# Fitting a helical minibinder to a UPF0033 domain

The target, a bacterial UPF0033 domain-containing protein, presents a site where leucines and a proline lie close to charged side chains. Covering nonpolar surface is generally favorable, but stripping water from a charge is costly, and a binder has to balance the two. The candidate is a helical minibinder of 91 residues.

Target sequence: MADSTADTHLQTLDARGLHCPLPLLRTKLKLAGMSAGEQLEVLASDAGAWGDIPAYLALSDHALVSREETPEGDYRFVIKALCEEDPS

Starting binder: SSEEKDEKLVEFVESRFRRQEGRSKKRLLRFLAFLFLLFSDEDTREAERLLERVEEGGEDAVDEIRRKAQKYPPKVQELVERIIKHIEEDQ

Computed backbone of the complex, before any changes:
Amino acid sequence: MADSTADTHLQTLDARGLHCPLPLLRTKLKLAGMSAGEQLEVLASDAGAWGDIPAYLALSDHALVSREETPEGDYRFVIKALCEEDPS
Amino acid sequence: SSEEKDEKLVEFVESRFRRQEGRSKKRLLRFLAFLFLLFSDEDTREAERLLERVEEGGEDAVDEIRRKAQKYPPKVQELVERIIKHIEEDQ
């Protein structure tokens, strides 16, 4: 019950059924329209997305909050938009 | 730095492109569009229209990407041309 039911409203991008590199590209485009601190849930089914999305995020200003495989065999990512990388 | 991030992004795409097993024209077109849009400041609607053109056949999209990419860093331009070359060699 400690799943913080009201703390954050996730936006969801459903990229299941899309093939590499489309899940990643749609993720990038969606994040570009989000404000800092907002969170995005990405659903993907392409095996390439498992590695590509985290690898892209490591090169971006966004942060991977979690990566997990669903019971259905799809992938779920939670991403936080625009993490602080420049404290100046 | 911004330049360092651009270089790492190009290396990311290049490494993914090199690992491609089975390089159908459609996959190559998708990677071309991905590379372009990674460095593009296009809004979401423009980006989605480009992706639709790529999914529909891609020839017009290749020319548009080649022309617009002339504004991006030389390393991006080099990778764009390499992907286009593979598309043309495949058919």

Every structure and outcome here comes from computation rather than measurement. Each step is compared with the baseline, the best design so far. Residues belong to the binder unless assigned to the target.

## Step 1: Lys8→Leu

Lys8→Leu, in helix 1, is predicted to disfavor binding to the target. The replacement exchanges a flexible, positive side chain for a branched hydrocarbon. Neither the starting design nor the variant docks in a reliable position, so contacts cannot explain the loss. Lys8 stays.

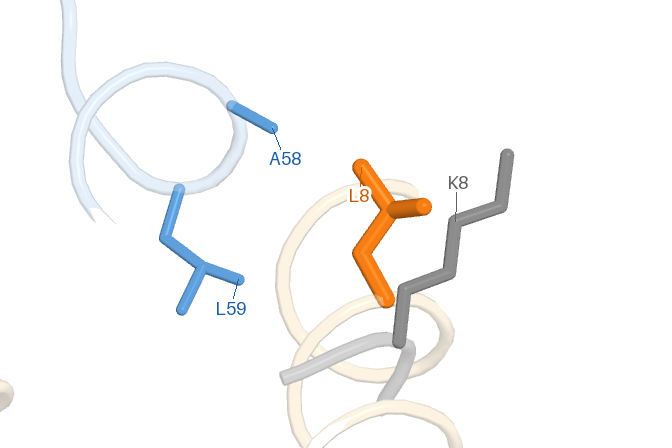
Lys8→Leu near target Ala58 and Leu59, with the old binder overlaid on the new pose, the old side chain gray, the new one orange and target residues blue. Here and below, any dashes link polar atoms that lie close in one sampled model; some don't hold up in repeat predictions, and the text doesn't count them.

## Step 2: Phe34→Trp + Leu37→Tyr

The computed outcome for Phe34→Trp + Leu37→Tyr, relative to the baseline, is a loss. Both replacements add aromatic bulk to helix 2. The binder's placement remains uncertain, and neither can be blamed individually. Both are dropped.

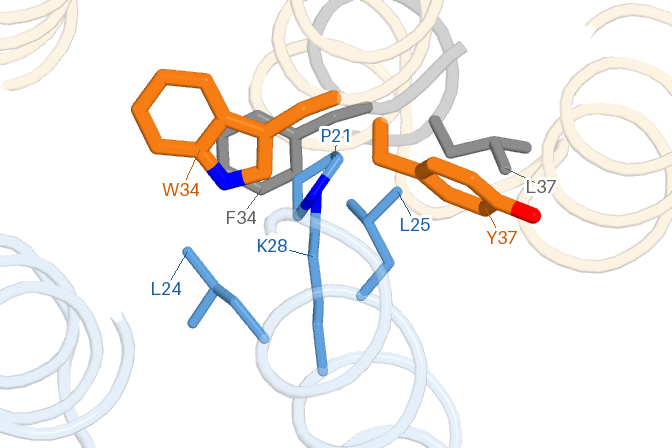
Phe34→Trp + Leu37→Tyr beside target Pro21, Leu24, Leu25 and Lys28.

## Step 3: Lys5→His

On a quick pass, Lys5→His seems binding-neutral in the prediction. Histidine puts a shorter, mostly uncharged side chain on helix 1, but there is still no dependable pose to interpret. The baseline keeps Lys5.

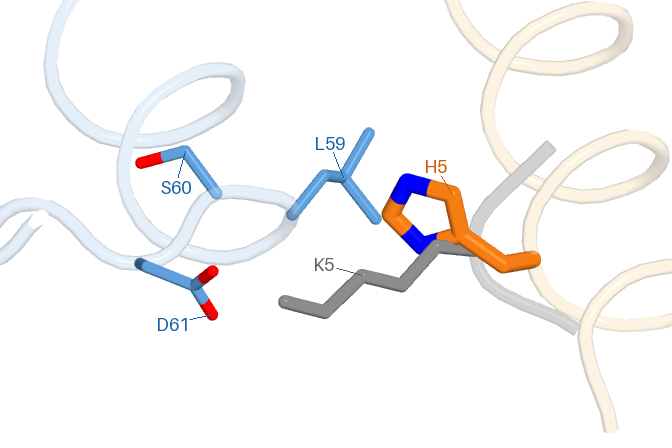
Lys5→His near target Leu59, Ser60 and Asp61.

## Step 4: Lys8→Pro + Arg16→Gln

The model estimates that Lys8→Pro + Arg16→Gln diminishes binding. Helix 1 loses positive charge and acquires a proline, which can interrupt backbone hydrogen bonding. Either could matter, and the docking is too uncertain to say more. Neither is kept.

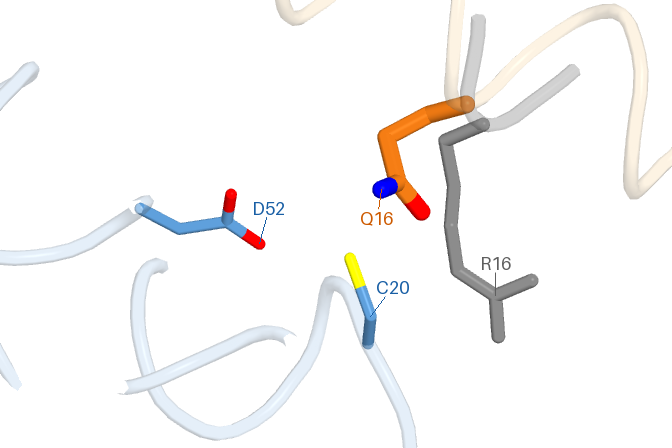
Arg16→Gln near target Cys20 and Asp52, with the old binder overlaid on the new pose.

## Step 5: Phe12→Gln + Phe34→His

Phe12→Gln + Phe34→His is expected to disfavor binding. Nonpolar rings on helices 1 and 2 give way to more polar groups, perhaps leaving less hydrophobic surface to bury. No trustworthy pose is available to check this, and the starting design remains the baseline.

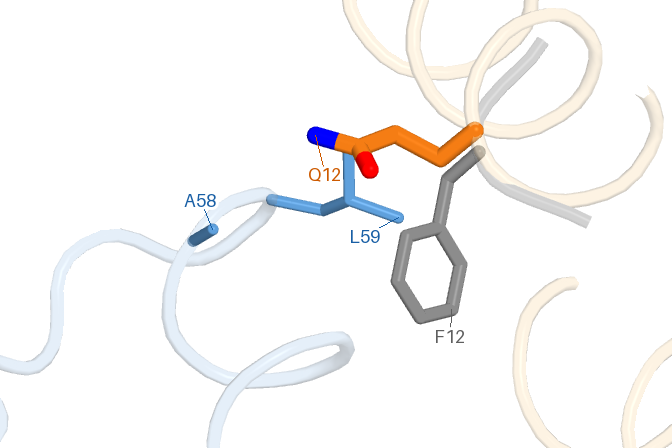
Phe12→Gln near target Ala58 and Leu59, with the old binder overlaid on the new pose.

## Step 6: Phe12→Tyr

Against the baseline, the predicted outcome for Phe12→Tyr is a large gain. The binder now adopts a well-defined pose, with Tyr12 of helix 1 lying against target Gly51, Asp52 and Ala55. It hydrogen-bonds to both the backbone and the side chain of target Asp52.

The target's small glycine and alanine plausibly leave room for a ring, while the added hydroxyl fixes its position through directional bonds. Tyr12 enters the baseline.

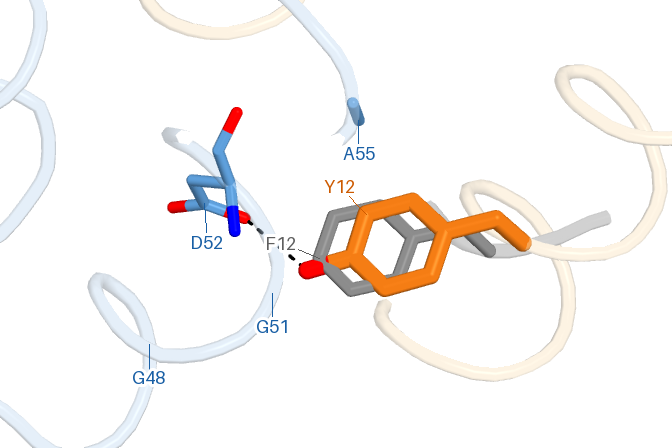
Phe12→Tyr beside target Gly48, Gly51, Asp52 and Ala55, with the old binder overlaid on the new pose.

## Step 7: Leu51→Arg

At first look, Leu51→Arg seems to hurt predicted binding badly. Leu51, in helix 3, rests on target Pro21 and Leu25, whereas arginine only grazes target Leu22 and Leu25. Arg30 also loses its contact with target Pro21. A charged group is probably a poor match for this nonpolar patch. Leu51 stays.

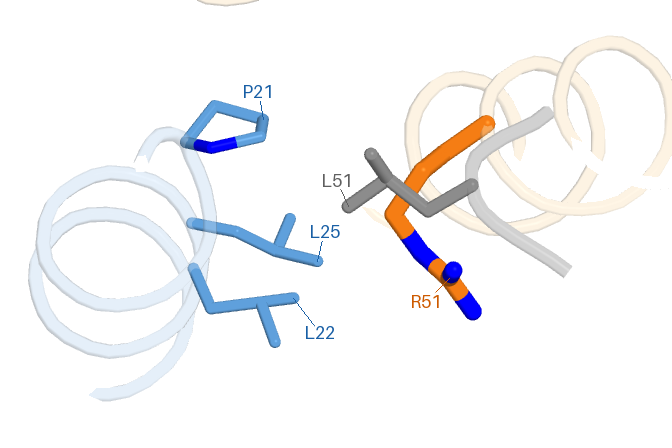
Leu51→Arg near target Pro21, Leu22 and Leu25.

## Step 8: Arg30→Met

The model estimates that Arg30→Met greatly diminishes binding. Arg30, in helix 2, lies against the target loop at Cys20 and Pro21, and with methionine the binder can no longer be placed reliably. A long, flexible chain is apparently insufficient without arginine's charged end. Arg30 is retained.

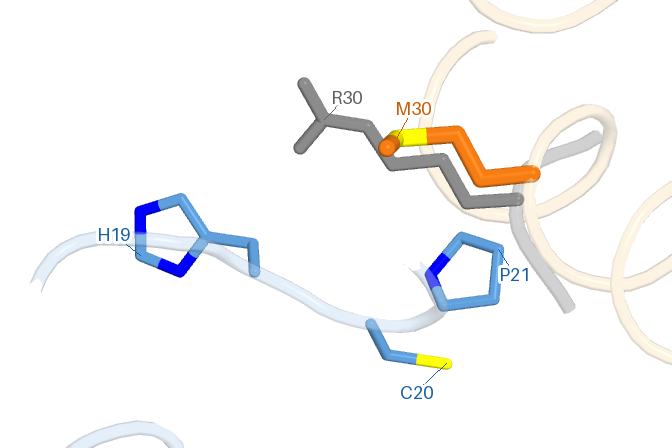
Arg30→Met beside target His19, Cys20 and Pro21.

## Step 9: Arg16→Leu + Leu38→Phe

Arg16→Leu + Leu38→Phe, within the binding region, is predicted to strongly disfavor binding. In the baseline, Arg16 of helix 1 forms a salt bridge with target Asp52, and Leu38 of helix 2 nestles against target Ala55, Tyr56 and Leu59. The variant has no settled pose. The missing charge pair, crowding by the larger ring, or both could be responsible. Both replacements are discarded.

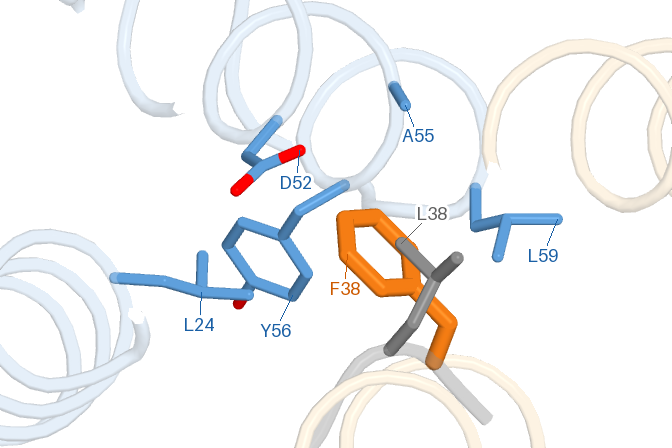
Leu38→Phe near target Leu24, Asp52, Ala55, Tyr56 and Leu59, with the variant overlaid on the earlier pose.

## Step 10: Phe34→Leu

The modelled outcome for Phe34→Leu, compared with the baseline, is a gain. Phenylalanine at this helix 2 position touches target Cys20, Leu24 and Asp52. Leucine keeps target Cys20 and Asp52 but trades Leu24 for Pro21, while the binder's Leu38 picks up target Leu24.

Arg16 no longer packs against target Asp52, and Ser40 loses a backbone hydrogen bond to target Lys28. The smaller side chain may seat helix 2 well enough to outweigh these losses. Leu34 is carried forward with Tyr12.

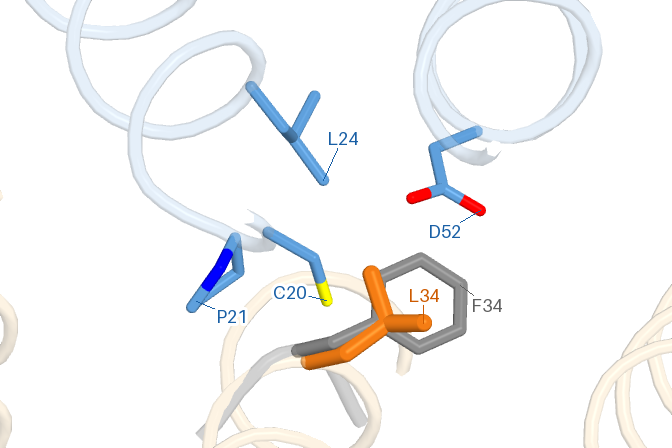
Phe34→Leu among target Cys20, Pro21, Leu24 and Asp52.

## Step 11: Tyr12→Phe

A quick reading of Tyr12→Phe is that it severely hurts predicted binding. Removing the hydroxyl removes its hydrogen bonds to target Asp52, and the pose shifts, leaving the ring against target Leu24, Asp52, Ala55 and Leu59. Leu34 moves from target Cys20 and Asp52 to Leu24, and Leu37 leaves target Pro21.

Lys5 gains a salt bridge with target Asp61 and Lys8 reaches target Leu59, but these do not compensate. As in step 6, the hydroxyl appears to hold the binder in register. Tyr12 stays.

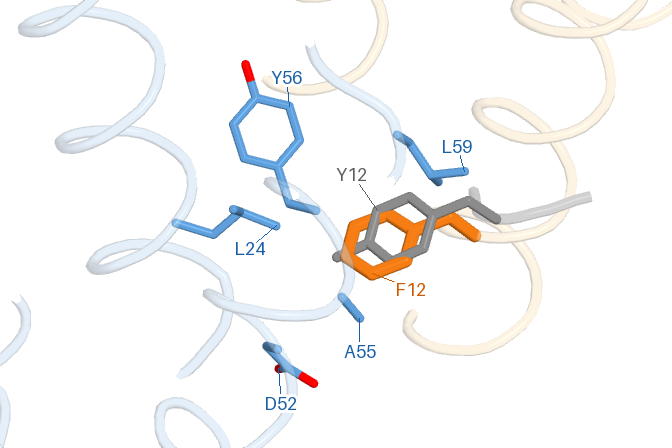
Tyr12→Phe near target Leu24, Asp52, Ala55, Tyr56 and Leu59, with the old binder overlaid on the new pose.

## Step 12: Leu37→Glu

By the model's estimate, Leu37→Glu sharply diminishes binding. Leu37, in helix 2, covers target Pro21, Leu24 and Leu25, and its backbone hydrogen-bonds to target Lys28. Glutamate keeps most of this and adds a salt bridge to that lysine, but gives up the proline. Elsewhere, Leu51 loses target Leu25 and Lys5 gains target Leu59.

Placing a carboxylate among leucines probably costs more than the salt bridge returns. The baseline keeps Leu37.

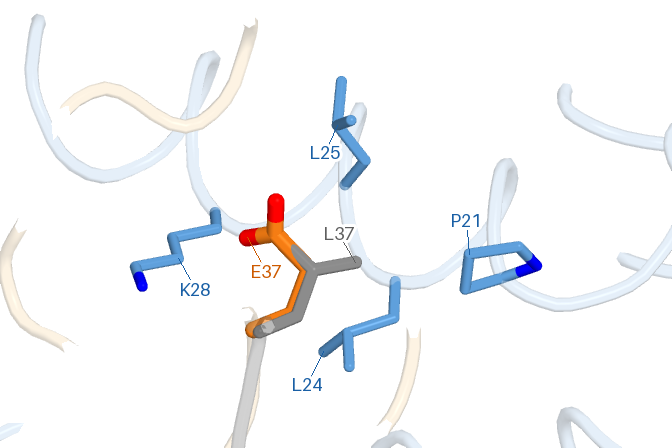
Leu37→Glu beside target Pro21, Leu24, Leu25 and Lys28.

## Step 13: Leu37→Tyr

Leu37→Tyr, at the same interface position, is computed to disfavor binding heavily. Leucine's fit against target Pro21, Leu24 and Leu25 gives way to an unresolved pose. The long, rigid ring and its polar tip may be hard to accommodate. Together with step 12, this suggests a preference for a compact, nonpolar side chain. Leu37 stays.

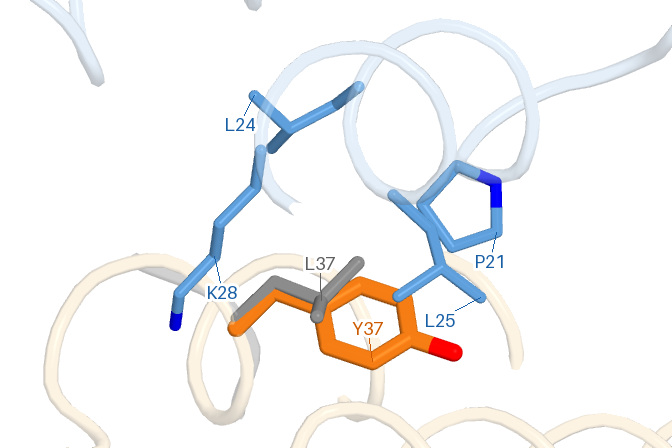
Leu37→Tyr near target Pro21, Leu24, Leu25 and Lys28.

## Step 14: Arg30→Phe

For Arg30→Phe, the predicted outcome against the baseline is a large loss. Arginine touches target Pro21, while phenylalanine touches target Cys20 as well, and Arg16 regains its packing on target Asp52. These contacts do not explain the result. Since methionine also fares badly, arginine's charge or polarity may matter. Arg30 remains.

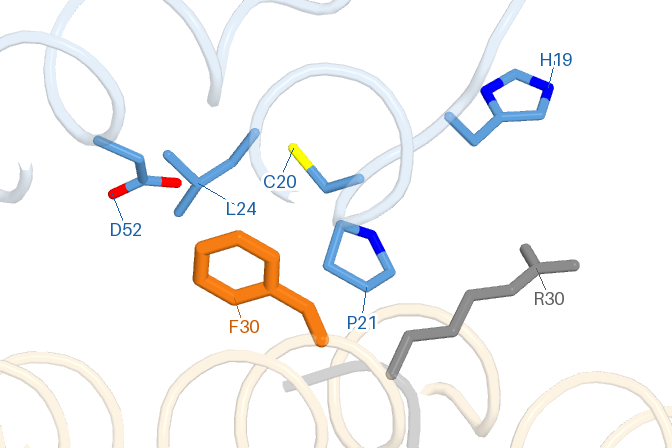
Arg30→Phe with target His19, Cys20, Pro21, Leu24 and Asp52.

## Step 15: Leu34→Ala

On a quick pass, Leu34→Ala seems to hurt modelled binding greatly. Leucine spans target Cys20, Pro21 and Asp52, whereas the alanine variant has no reliable docking. A methyl group is probably too short to fill the space, so the benefit of shrinking phenylalanine to leucine does not extend this far. Leu34 is kept.

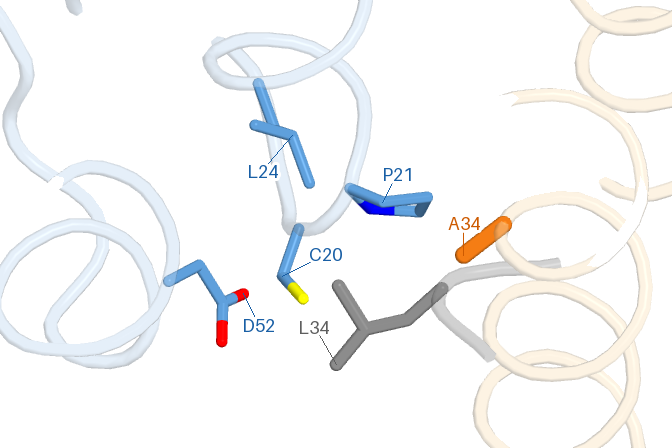
Leu34→Ala near target Cys20, Pro21, Leu24 and Asp52.

## Step 16: Lys5→Pro

The model estimates that Lys5→Pro leaves binding about unchanged. Lysine only brushes target Ala58 and Leu59, and proline brushes just the latter, while Leu9 gains contact with target Ala55. The position is peripheral and near the start of helix 1, where proline is generally easier to tolerate. The baseline is unchanged.

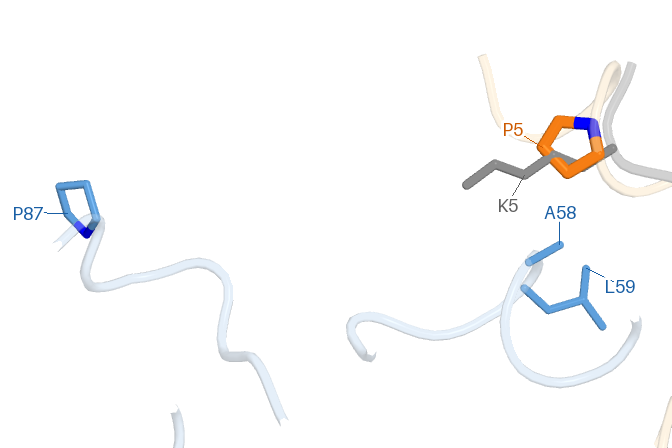
Lys5→Pro with target Ala58, Leu59 and Pro87.

## Step 17: Tyr12→Thr

Tyr12→Thr, within the binding region, is expected to strongly disfavor binding. Without tyrosine's contacts at target Gly51, Asp52 and Ala55, the placement becomes uncertain. Threonine has a hydroxyl too, but probably holds it too near the backbone to reach the aspartate. Read alongside step 11, this suggests that ring and hydroxyl are needed together. Tyr12 stays.

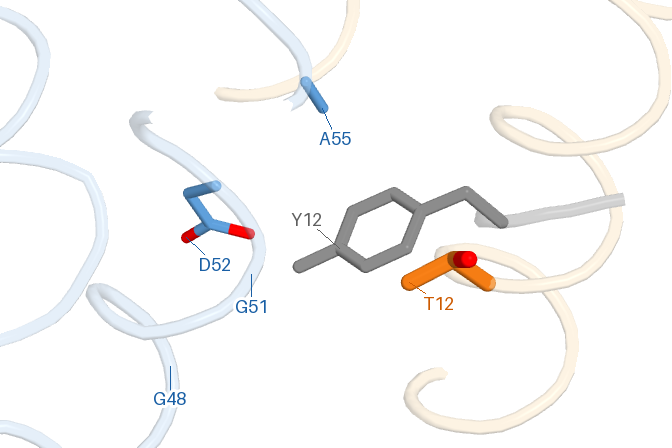
Tyr12→Thr near target Gly48, Gly51, Asp52 and Ala55.

## Step 18: Ser2→Pro + Val10→Ile

The computed outcome for Ser2→Pro + Val10→Ile, relative to the baseline, is a wash. Neither helix 1 position makes lasting contact with the target before or after. A proline near the chain's start and a conservative enlargement plausibly disturb little. Neither is carried forward.

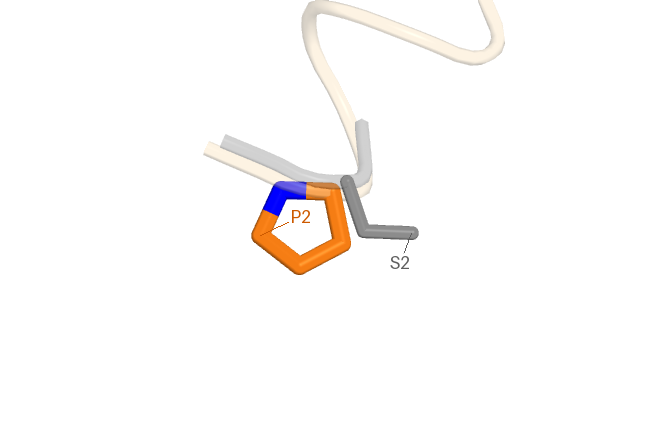
Ser2→Pro, with no target residue near enough to be drawn.

## Step 19: Ala47→Ile + Leu51→Met

At first look, Ala47→Ile + Leu51→Met seems to help predicted binding. In helix 3, Ala47 skims target Leu25, whereas Ile47 has no consistent target contact. Met51 keeps leucine's contact with target Pro21 but loses target Leu25. The added contacts lie elsewhere: Lys5 meets target Leu59, Leu37 packs against target Lys28, and Ser40 recovers its backbone hydrogen bond to that lysine.

The pair may adjust how the helices sit together, though neither replacement can be credited alone. Both enter the baseline.

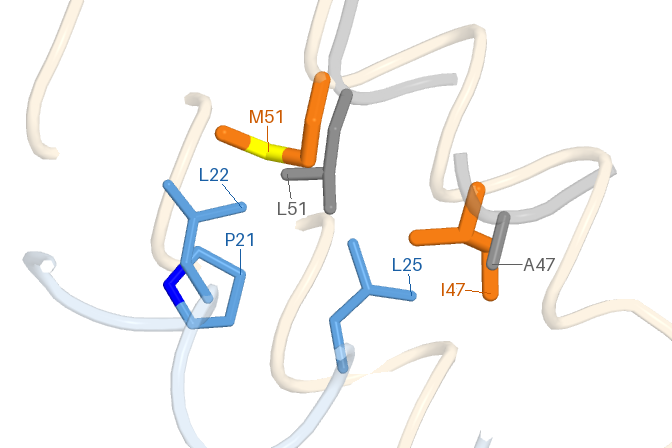
Ala47→Ile + Leu51→Met near target Pro21, Leu22 and Leu25.

## The resulting design

The best design carries Phe12→Tyr + Phe34→Leu + Ala47→Ile + Leu51→Met. It is predicted to bind far better than the start, with a confidently modelled interface.

Final binder: SSEEKDEKLVEYVESRFRRQEGRSKKRLLRFLALLFLLFSDEDTREIERLMERVEEGGEDAVDEIRRKAQKYPPKVQELVERIIKHIEEDQ

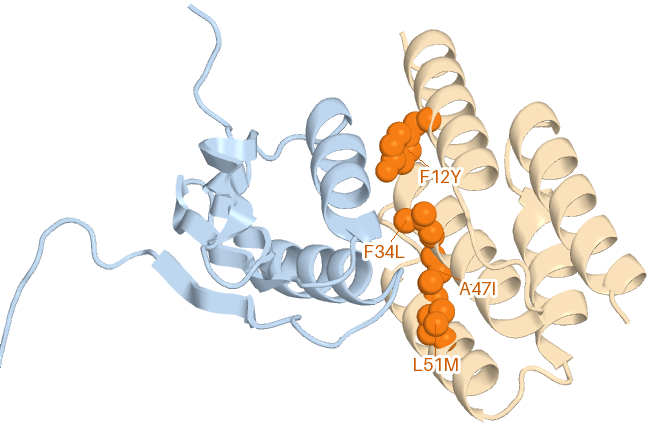
The final complex, with the target pale blue, the binder pale orange and side chains that differ from the start as orange spheres.

## What this target wants from a binder

The predictions most clearly favor tyrosine at binder position 12, with its ring over target Gly51, Asp52 and Ala55. In the final model it hydrogen-bonds to the target backbone at Gly51 and Asp52 and to the aspartate's side chain, which also pairs with Arg16.

Across the target's nonpolar surface, they favor medium-sized, nonaromatic side chains: Leu34 at target Cys20 and Pro21, Leu37 over target Pro21, Leu24 and Leu25, and leucine at 51 or, better, Met51 together with Ile47. Leu38 extends this surface to target Ala55 and Tyr56, though neither it nor Arg16 is tested alone. Position 30 prefers arginine to methionine or phenylalanine.

Untested positions complete the modelled interface. Ser40 and Asp41 engage target Lys28, Asp41 also bonds to target Tyr56, Thr44 and Arg45 rest on target Leu29, and Glu48 lies against target Leu25.

The predictions disfavor losing the ring or hydroxyl at 12, trimming 34 to alanine, and placing glutamate or tyrosine at 37 or arginine at 51. They favor keeping the tyrosine anchor and the nonpolar fit over adding a salt bridge at the expense of either.